Mutating a minibinder against a VapC family toxin

Target sequence: MIYFDTDVLINYLIEQDSVKNQKAIQLYQEASKNGVFFCSLLCLQEAAFVLARLKVSANDIKTMVDGLMTSQTVNYDVVNYRRAIELARKIGFQNINDCIHTALAETHCKELYTFNQSDFKKIQKHTQLK

Starting binder sequence: SPSARRLYDEYLRDFRRAEAAVRGARSAEERRRALALAERLKARLRETPFGPDGTYIFVRLFNLLRRYSQ

Predicted structure:
């Protein structure tokens, strides 16, 4: 499974940067075709908030986030949260949401896709995710 | 599945027709009619989703409408 972070999902759903939009489309279609697409309820929650700030209609937001949900979509649990706290202790609590994404990806996935490589580099020293 | 692929092909064809009609519109009225077609197709997908391929077509329709509904 491949964990799609919220930034990749937003760039798939709404075209703001054409290059990132095209890359996100390619990544999503390939992962879905191969049955390896994964996202969490935290990803969908964050995406819904950002889309609302971008003035996307409530009906369109619902269809989009429901459309990304799969039988594999889960929320984080206490074990994930504790792992995320240990990561944030090392890289800073201002990155707590990225640490929760990382903990979920460690549990369910082998890879994490992000367009925010600078933040992932800090976490990468403390995880075996690619 | 064969039925999911058939639905994808039909929606993709209809999306491309709507896109061409929007881009080829020569008047405000033609553009409004083409955008209305895209909106009806998007609404049909919302009511009857069919997995990741349906989500892809929905996103394509959403962005087409967002770009040209000004």
């Amino acid at each position: 499974m491949i964990y799609f972070d919220t930034d990749v999902l937003i760039n798939y759903l709404i075209e703001q940067d054409s290059v990132k939009n095209q890359k996100a489309i390619q990544l999503y279609q390939e992962a879905s075709k191969n049955g390896v697409f994964f996202c969490s309820l935290l990803c969908l929650q964050e995406a819904a908030f950002v889309l609302a700030r971008l003035k996307v209609s409530a009906n369109d937001i619902k269809t989009m986030v429901d459309g990304l949900m799969t039988s594999q979509t889960v929320n984080y649990d206490v074990v994930n949260y504790r792992r995320a706290i240990e990561l944030a202790r090392k890289i800073g609590f201002q990155n707590i949401n990225d640490c929760i994404h990382t903990a979920l990806a460690e549990t369910h996935c082998k890879e994490l896709y992000t367009f925010n490589q600078s933040d992932f580099k800090k976490i990468q020293k403390h995880t075996q995710l690619k | 599945s064969p039925s999911a692929r058939r639905l994808y092909d039909e929606y993709l064809r209809d999306f491309r027709r709507a896109e061409a009609a929007v881009r080829g519109a020569r008047s405000a009225e033609e553009r409004r009619r083409a955008l209305a077609l895209a909106e009806r197709l998007k609404a049909r997908l919302r009511e009857t989703p069919f997995g990741p391929d349906g989500t892809y077509i929905f996103v394509r329709l959403f962005n087409l409408l967002r770009r040209y509904s000004q």

The target was a type II toxin-antitoxin system VapC family toxin from Spirosomataceae. Its site combined a hydrophobic patch (Tyr12, Leu13, Ile14, Val56 and Met64) with more polar surroundings: Asn59, Asp60 and Thr63 in one helix, Tyr28 and Gln29 in another, and Glu15 in a loop. The 70-residue binder laid its third helix across this site, while Lys42 and Arg46 of its second helix formed salt bridges with target Asp60. Every structure and binding outcome described here was computed, and none came from an experiment. Each variant was built on, and compared with, the best design up to that point, called the working design.

P52V/F58M decreased predicted affinity sharply. Binder Pro52, in the third helix, had rested against target Tyr28. Valine kept that contact, reached Thr70 and used its backbone to hydrogen-bond with Tyr28 and Gly67, while binder Thr55 picked up target Leu68. At binder position 58, phenylalanine had covered target Asp60, Thr63 and Met64, but methionine no longer reached Met64. Giving up a flat ring and a rigid proline may have cost more than the new contacts returned, though the two effects could not be separated. The starting sequence remained the working design.

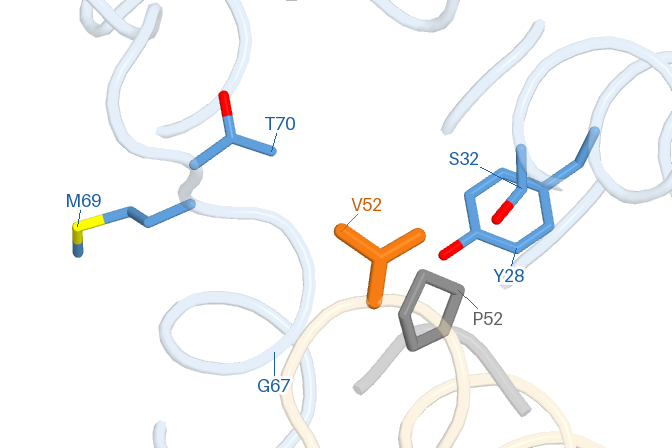
P52V near target Tyr28, Gly67 and Thr70, with the old side chain in gray, the new one in orange and target residues in blue. In every panel, a dashed line is a polar contact in that particular model; the description keeps to bonds found in a majority of the models.

T55Y/R67K was a poorer predicted binder and was dropped. Binder Thr55 had sat against target Gly67 and hydrogen-bonded to its backbone. The much larger tyrosine spread over Tyr12, Tyr28, Met64, Gly67 and Leu68, and bonded to the backbone of Met64 instead. Lys67 did not keep the salt bridge that binder Arg67 had made with target Glu15. Elsewhere, binder Arg66 gained a hydrogen bond to the target's Leu54 backbone, but binder Arg46 lost target Thr63 and binder Phe58 lost target Met64. The bulky ring may have gained its contacts at its neighbours' expense.

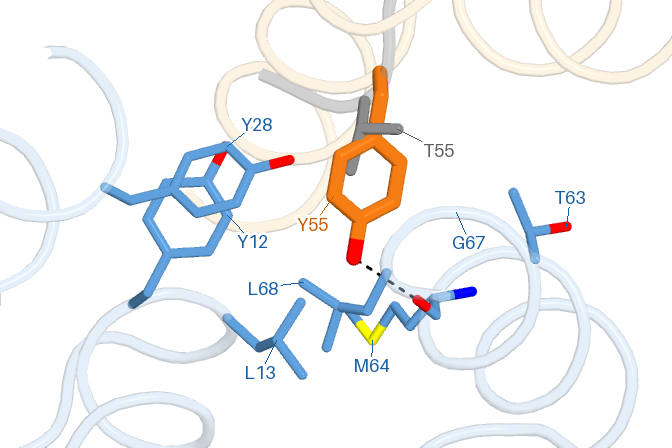
T55Y among target Tyr12, Tyr28, Met64, Gly67 and Leu68.

With K42V/R66K, the modelled interaction became much weaker, and neither mutation was kept. Valine at binder position 42, short and uncharged, lost the salt bridge to target Asp60, and nearby binder Arg46 slipped off target Thr63. Lys66 behaved as arginine had, lying against target Ile14 and hydrogen-bonding to the backbone of Glu15. The visible damage was therefore around the second helix, although that did not establish V42 as the sole cause.

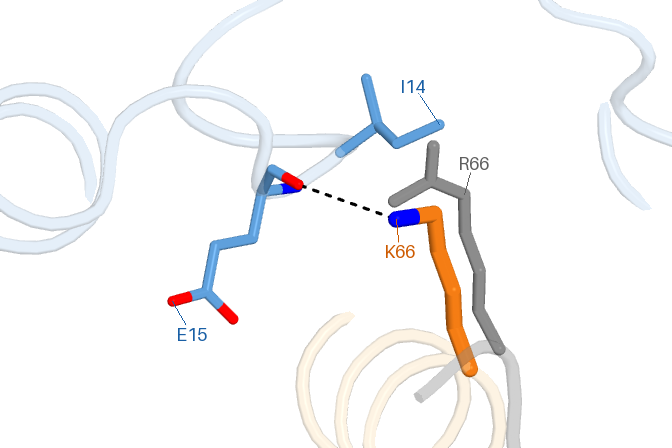
R66K beside target Ile14 and Glu15.

Predicted affinity decreased with R46M/P52E, which was also set aside. Binder Arg46 had lain along target Asn59 and Thr63 while pairing with Asp60, and neutral methionine retained only the Asn59 contact. Glu52 exchanged proline's packing against target Tyr28 for a backbone hydrogen bond to it, a hydrogen bond to Ser32 and a contact with Thr70. Such bonds at an interface edge compete with water, which may be why they did not make up for the losses.

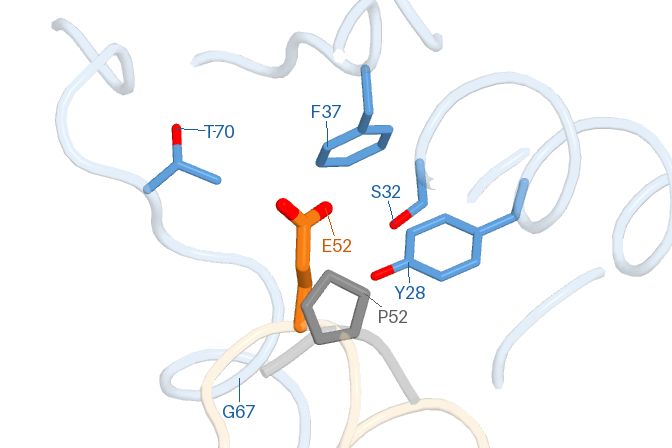
P52E near target Tyr28, Ser32 and Thr70.

Y56T/F58Y increased predicted affinity. Binder Tyr56 had simply leaned on target Gln29. The smaller threonine kept that contact and hydrogen-bonded to target Tyr12 through both side chain and backbone. Tyr58 preserved the ring's packing on target Thr63 and Met64 and added a hydrogen bond to Asp60, whose carboxylate is a natural partner for a phenolic hydroxyl. Binder Thr55 now also touched target Tyr12 and binder Val59 reached target Met64, suggesting a closer-seated helix, although binder Arg46 lost its salt bridge. The gain belonged to the pair, and this variant became the working design.

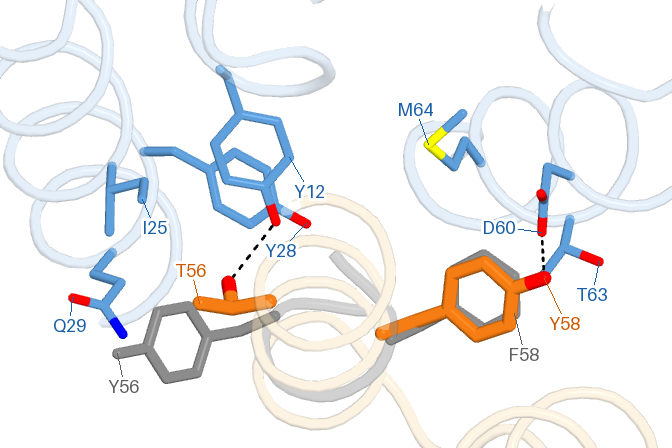
Y56T and F58Y with target Tyr12, Gln29, Asp60, Thr63 and Met64.

K42L/N63L was a far poorer predicted binder and was discarded. Binder Asn63 had hydrogen-bonded to the backbone of target Leu13 and Glu15. Leucine, similar in size, still lay against Ile14 and Glu15 but had no polar group to offer, and covering backbone groups without satisfying them is generally costly. Leu42 only grazed target Asp60, and binder Val59 lost target Met64. Binder Arg46 recovered its salt bridge and binder Arg66 bonded to the target's Leu54 backbone, evidently without compensating.

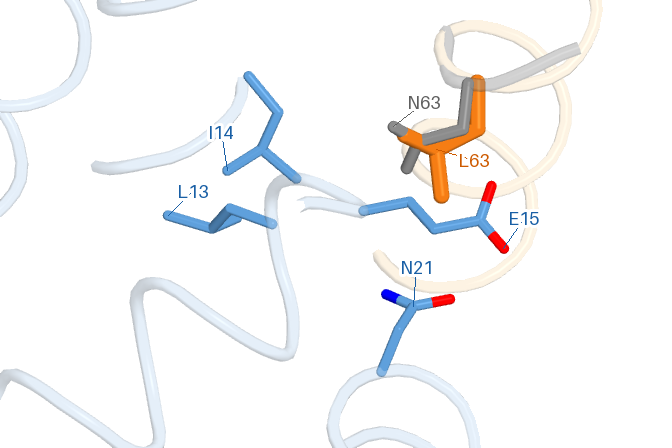
N63L against target Leu13, Ile14 and Glu15.

Y58H/N63L also weakened the modelled interaction greatly and was not kept. The binder could not be placed on the target with confidence, so no new contacts could be read. The mutations removed the tyrosine that bonded to target Asp60 and the asparagine that held the Leu13 to Glu15 backbone. N63L had now appeared in two large declines, which pointed to the asparagine as important, though it was never changed alone.

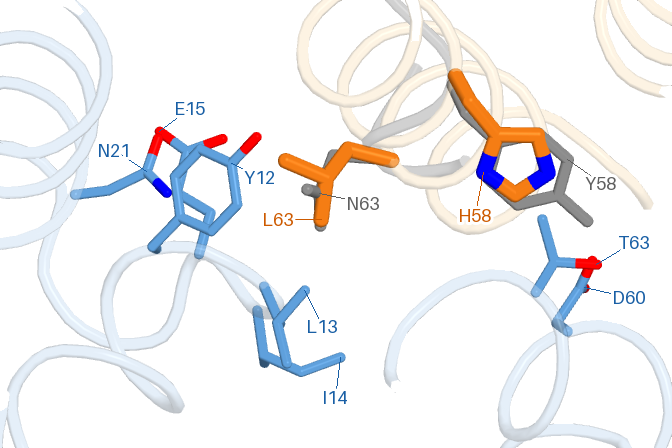
Y58H and N63L with target Leu13, Ile14, Glu15, Asp60 and Thr63.

L35V/F50L left predicted affinity essentially unchanged. Binder position 35, in the second helix, stayed clear of the target as either residue. Phe50, in the loop before the binder's third helix, had no consistent contact, and leucine merely brushed target Thr63. The salt bridge from binder Arg46 to target Asp60 reappeared with no evident benefit, and the working design stayed as it was.

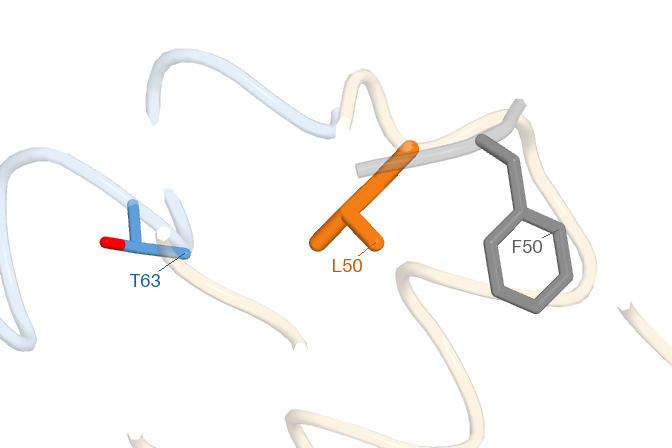
F50L near target Thr63.

The modelled interaction grew weaker with T56N/R60V, so it was passed over. Binder Asn56 still hydrogen-bonded to target Tyr12 and touched Tyr28 and Gln29, but the bond from the binder's backbone to Tyr12 was gone. Binder Arg60 had skimmed target Ile25 and Gln29, whereas valine reached neither. Binder Pro52, Thr55 and Asn63 lost their packing on target Tyr28, Tyr12 and Glu15, respectively. The helix appeared to have loosened, perhaps because asparagine fitted the space less well than threonine.

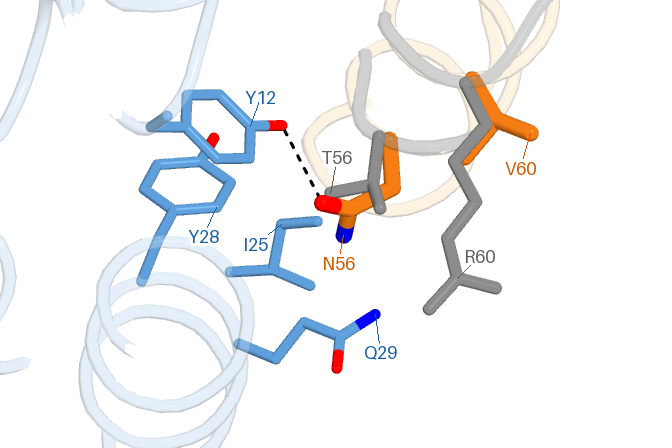
T56N and R60V facing target Tyr12, Ile25, Tyr28 and Gln29.

Y58L/F62M lowered predicted affinity and was not carried forward. Binder Leu58 touched only target Thr63, giving up the Asp60 hydrogen bond and the packing on Met64. Binder Phe62 had spanned target Ile14, Val56, Asp60 and Met64, but methionine shifted toward Thr63 and left Ile14 and Val56. Binder Thr56, Val59 and Asn63 also shed contacts, while binder Arg66 gained a bond to the target's Leu54 backbone. The aromatic rings probably filled this central surface better than the aliphatic chains did.

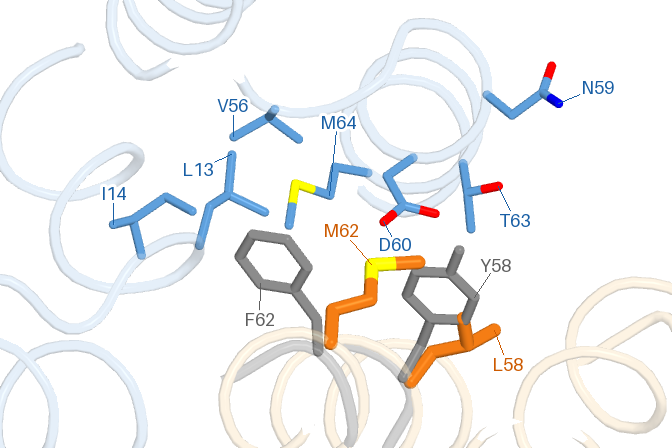
Y58L and F62M over target Ile14, Val56, Asp60, Thr63 and Met64.

R60M/R66F was a better predicted binder. Where binder Arg60 had hardly reached target Ile25, methionine settled against it. Binder Arg66 had been lying on target Ile14, and phenylalanine extended that contact to Val56. Both mutations put an uncharged, nonpolar side chain opposite aliphatic target residues, a plausible source of the gain. Binder Tyr8, in the first helix, also formed a hydrogen bond with target Gln29, and binder Arg46 paired with target Asp60 again. This variant became the working design.

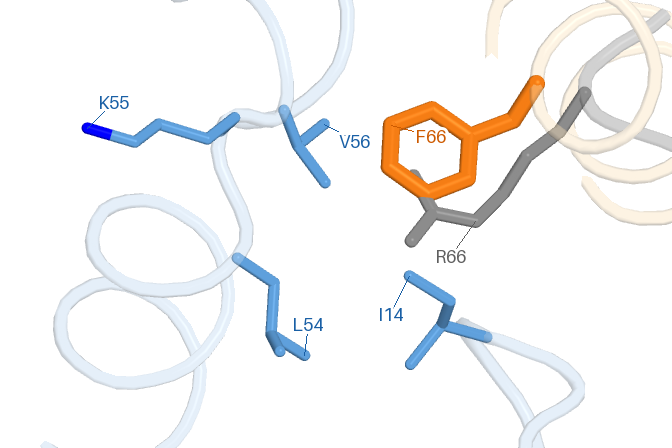
R66F beside target Ile14, Leu54, Lys55 and Val56.

K42R/V59I made no appreciable difference to predicted affinity, and the working design was retained. Binder Arg42 made the same salt bridge to target Asp60 as lysine had. Binder Ile59 kept valine's contacts with target Tyr12, Leu13 and Met64, and its extra carbon reached Ile25. Both mutations preserved the chemistry of their positions, which probably explains why they were tolerated.

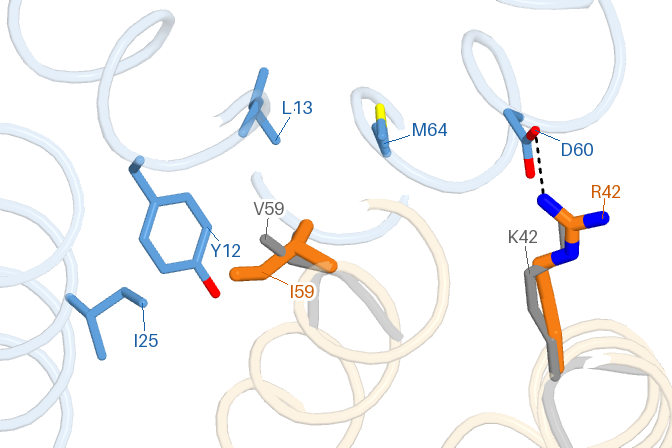
K42R and V59I with target Tyr12, Leu13, Ile25, Asp60 and Met64.

F50L/F66R gave a weaker modelled interaction and was dropped. Restoring arginine at binder position 66 kept the contact with target Ile14 but lost Val56. Binder Leu50 again only brushed target Thr63. Since F50L had been tolerated earlier, the lost Val56 packing was a possible cause, but this pair alone could not show it.

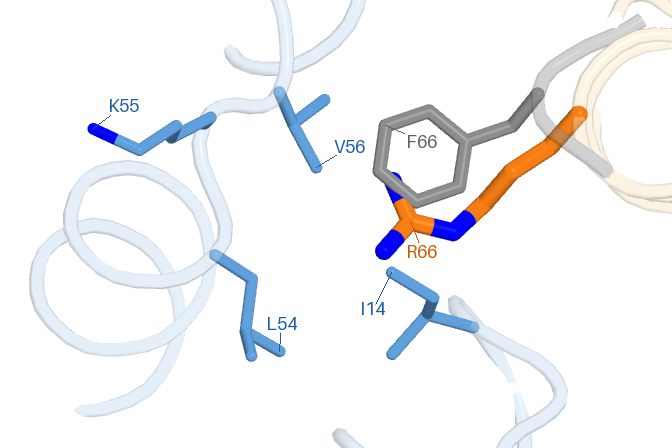
F66R near target Ile14 and Val56.

K42M/F66R was about as good a predicted binder as the working design, which stayed in place. Binder Arg66 again lost target Val56, this time adding a hydrogen bond to the Glu15 backbone. Binder Met42 made only glancing contact with target Asp60, and binder Tyr58 lost target Met64. So neither Phe66 nor the salt bridge from position 42 was indispensable here. The contacts did not explain why this variant held up when those with valine or leucine at 42 had not, and its partner mutation differed too.

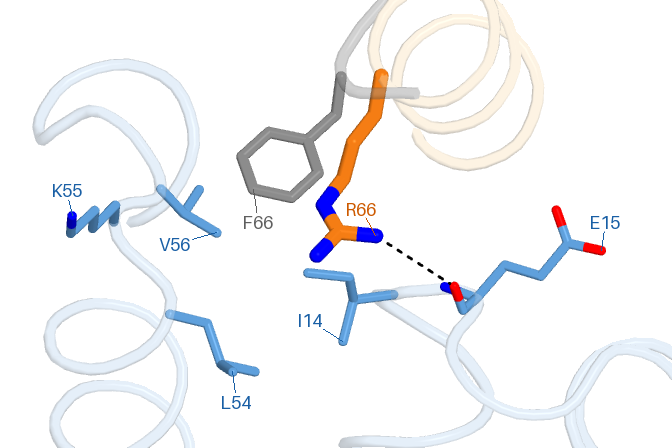
F66R with target Ile14, Glu15 and Val56.

Predicted affinity fell steeply with T56V/M60F, and both mutations were rejected. Valine has nearly threonine's shape but no hydroxyl, and binder Val56 lay against target Tyr28 and Gln29 with no hydrogen bonding to Tyr12. Binder Phe60 failed to keep methionine's contact with target Ile25. Binder Tyr8 lost target Gln29, binder Pro52 lost target Tyr28 and Ser32, and although binder Lys42 packed against target Asp60, binder Glu39 brought a like charge close to it. The pattern suggested a shifted helix, with hydrophobicity alone not enough at these positions.

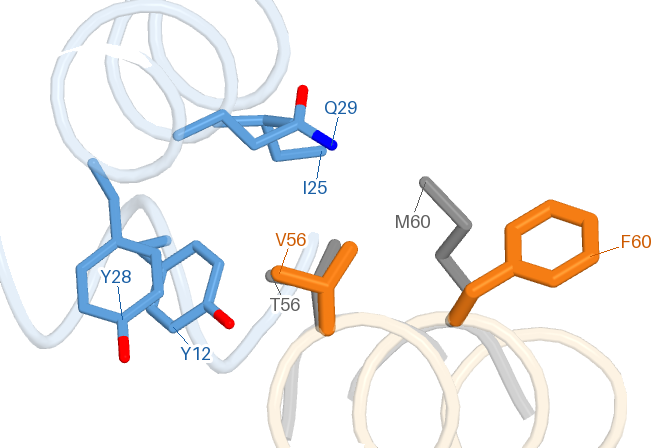
T56V and M60F facing target Tyr12, Ile25, Tyr28 and Gln29.

F66R/R67K left the modelled interaction about as strong as before and was not adopted. Binder Arg66 touched target Ile14 but not Val56, and binder position 67, which by now had no lasting target contact, gained none as lysine. With arginine at 66 tolerated a second time, the earlier gain from R60M/R66F may have owed more to Met60, and the decline with F50L/F66R remained unexplained.

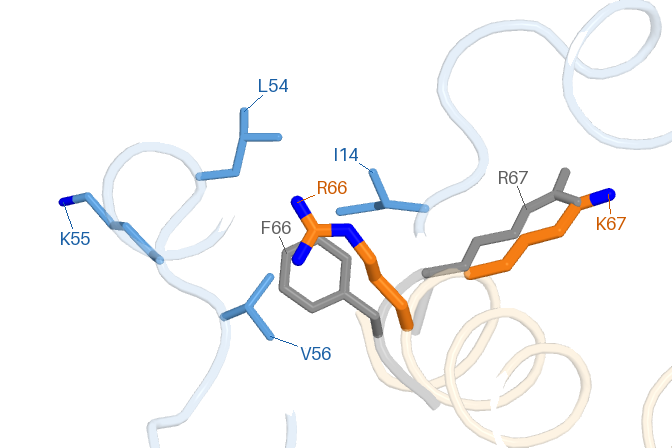
F66R/R67K, with target Ile14, Leu54, Lys55 and Val56 drawn.

The best design overall carried Y56T/F58Y/R60M/R66F. It was a better predicted binder than the start, and its interface was modelled with confidence.

Final binder sequence: SPSARRLYDEYLRDFRRAEAAVRGARSAEERRRALALAERLKARLRETPFGPDGTTIYVMLFNLLFRYSQ

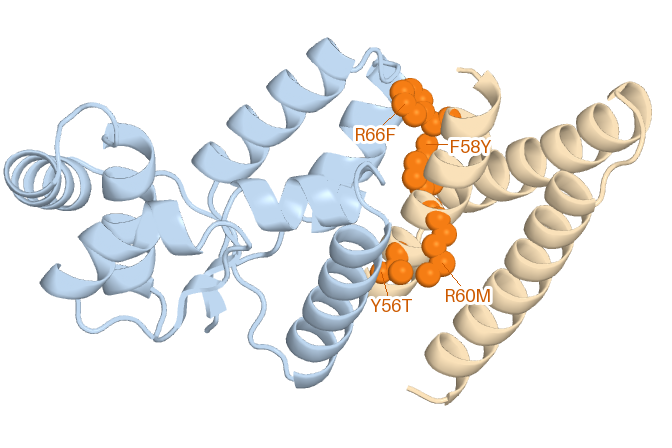
The whole final complex, with the target in pale blue, the binder in pale orange and side chains that differ from the start as orange spheres.

Taken together, and allowing that mutations always came in pairs, the predictions favor a helix with a nonpolar centre and well-placed hydrogen bonds around it. That centre was binder Phe62 over target Ile14, Val56 and Met64, with valine or isoleucine at binder position 59 against target Tyr12, Leu13 and Met64. Around it, they favor binder Tyr58 for target Asp60, Thr63 and Met64, a small hydroxyl-bearing Thr56 for target Tyr12, Thr55 for the target's Gly67 backbone, and Asn63 for its Leu13 and Glu15 backbone.

At the edges, the predictions favor binder Pro52 against target Tyr28, a flexible nonpolar Met60 against target Ile25, and positive side chains at binder positions 42 and 46 near target Asp60, though neither salt bridge was always needed. Binder position 66 accepted phenylalanine or, usually, arginine. They argue against nonpolar replacements for Thr56 or Asn63, giving up the aromatic rings of Tyr58 or Phe62, bulky rings at 55 or 60, and valine or leucine at 42.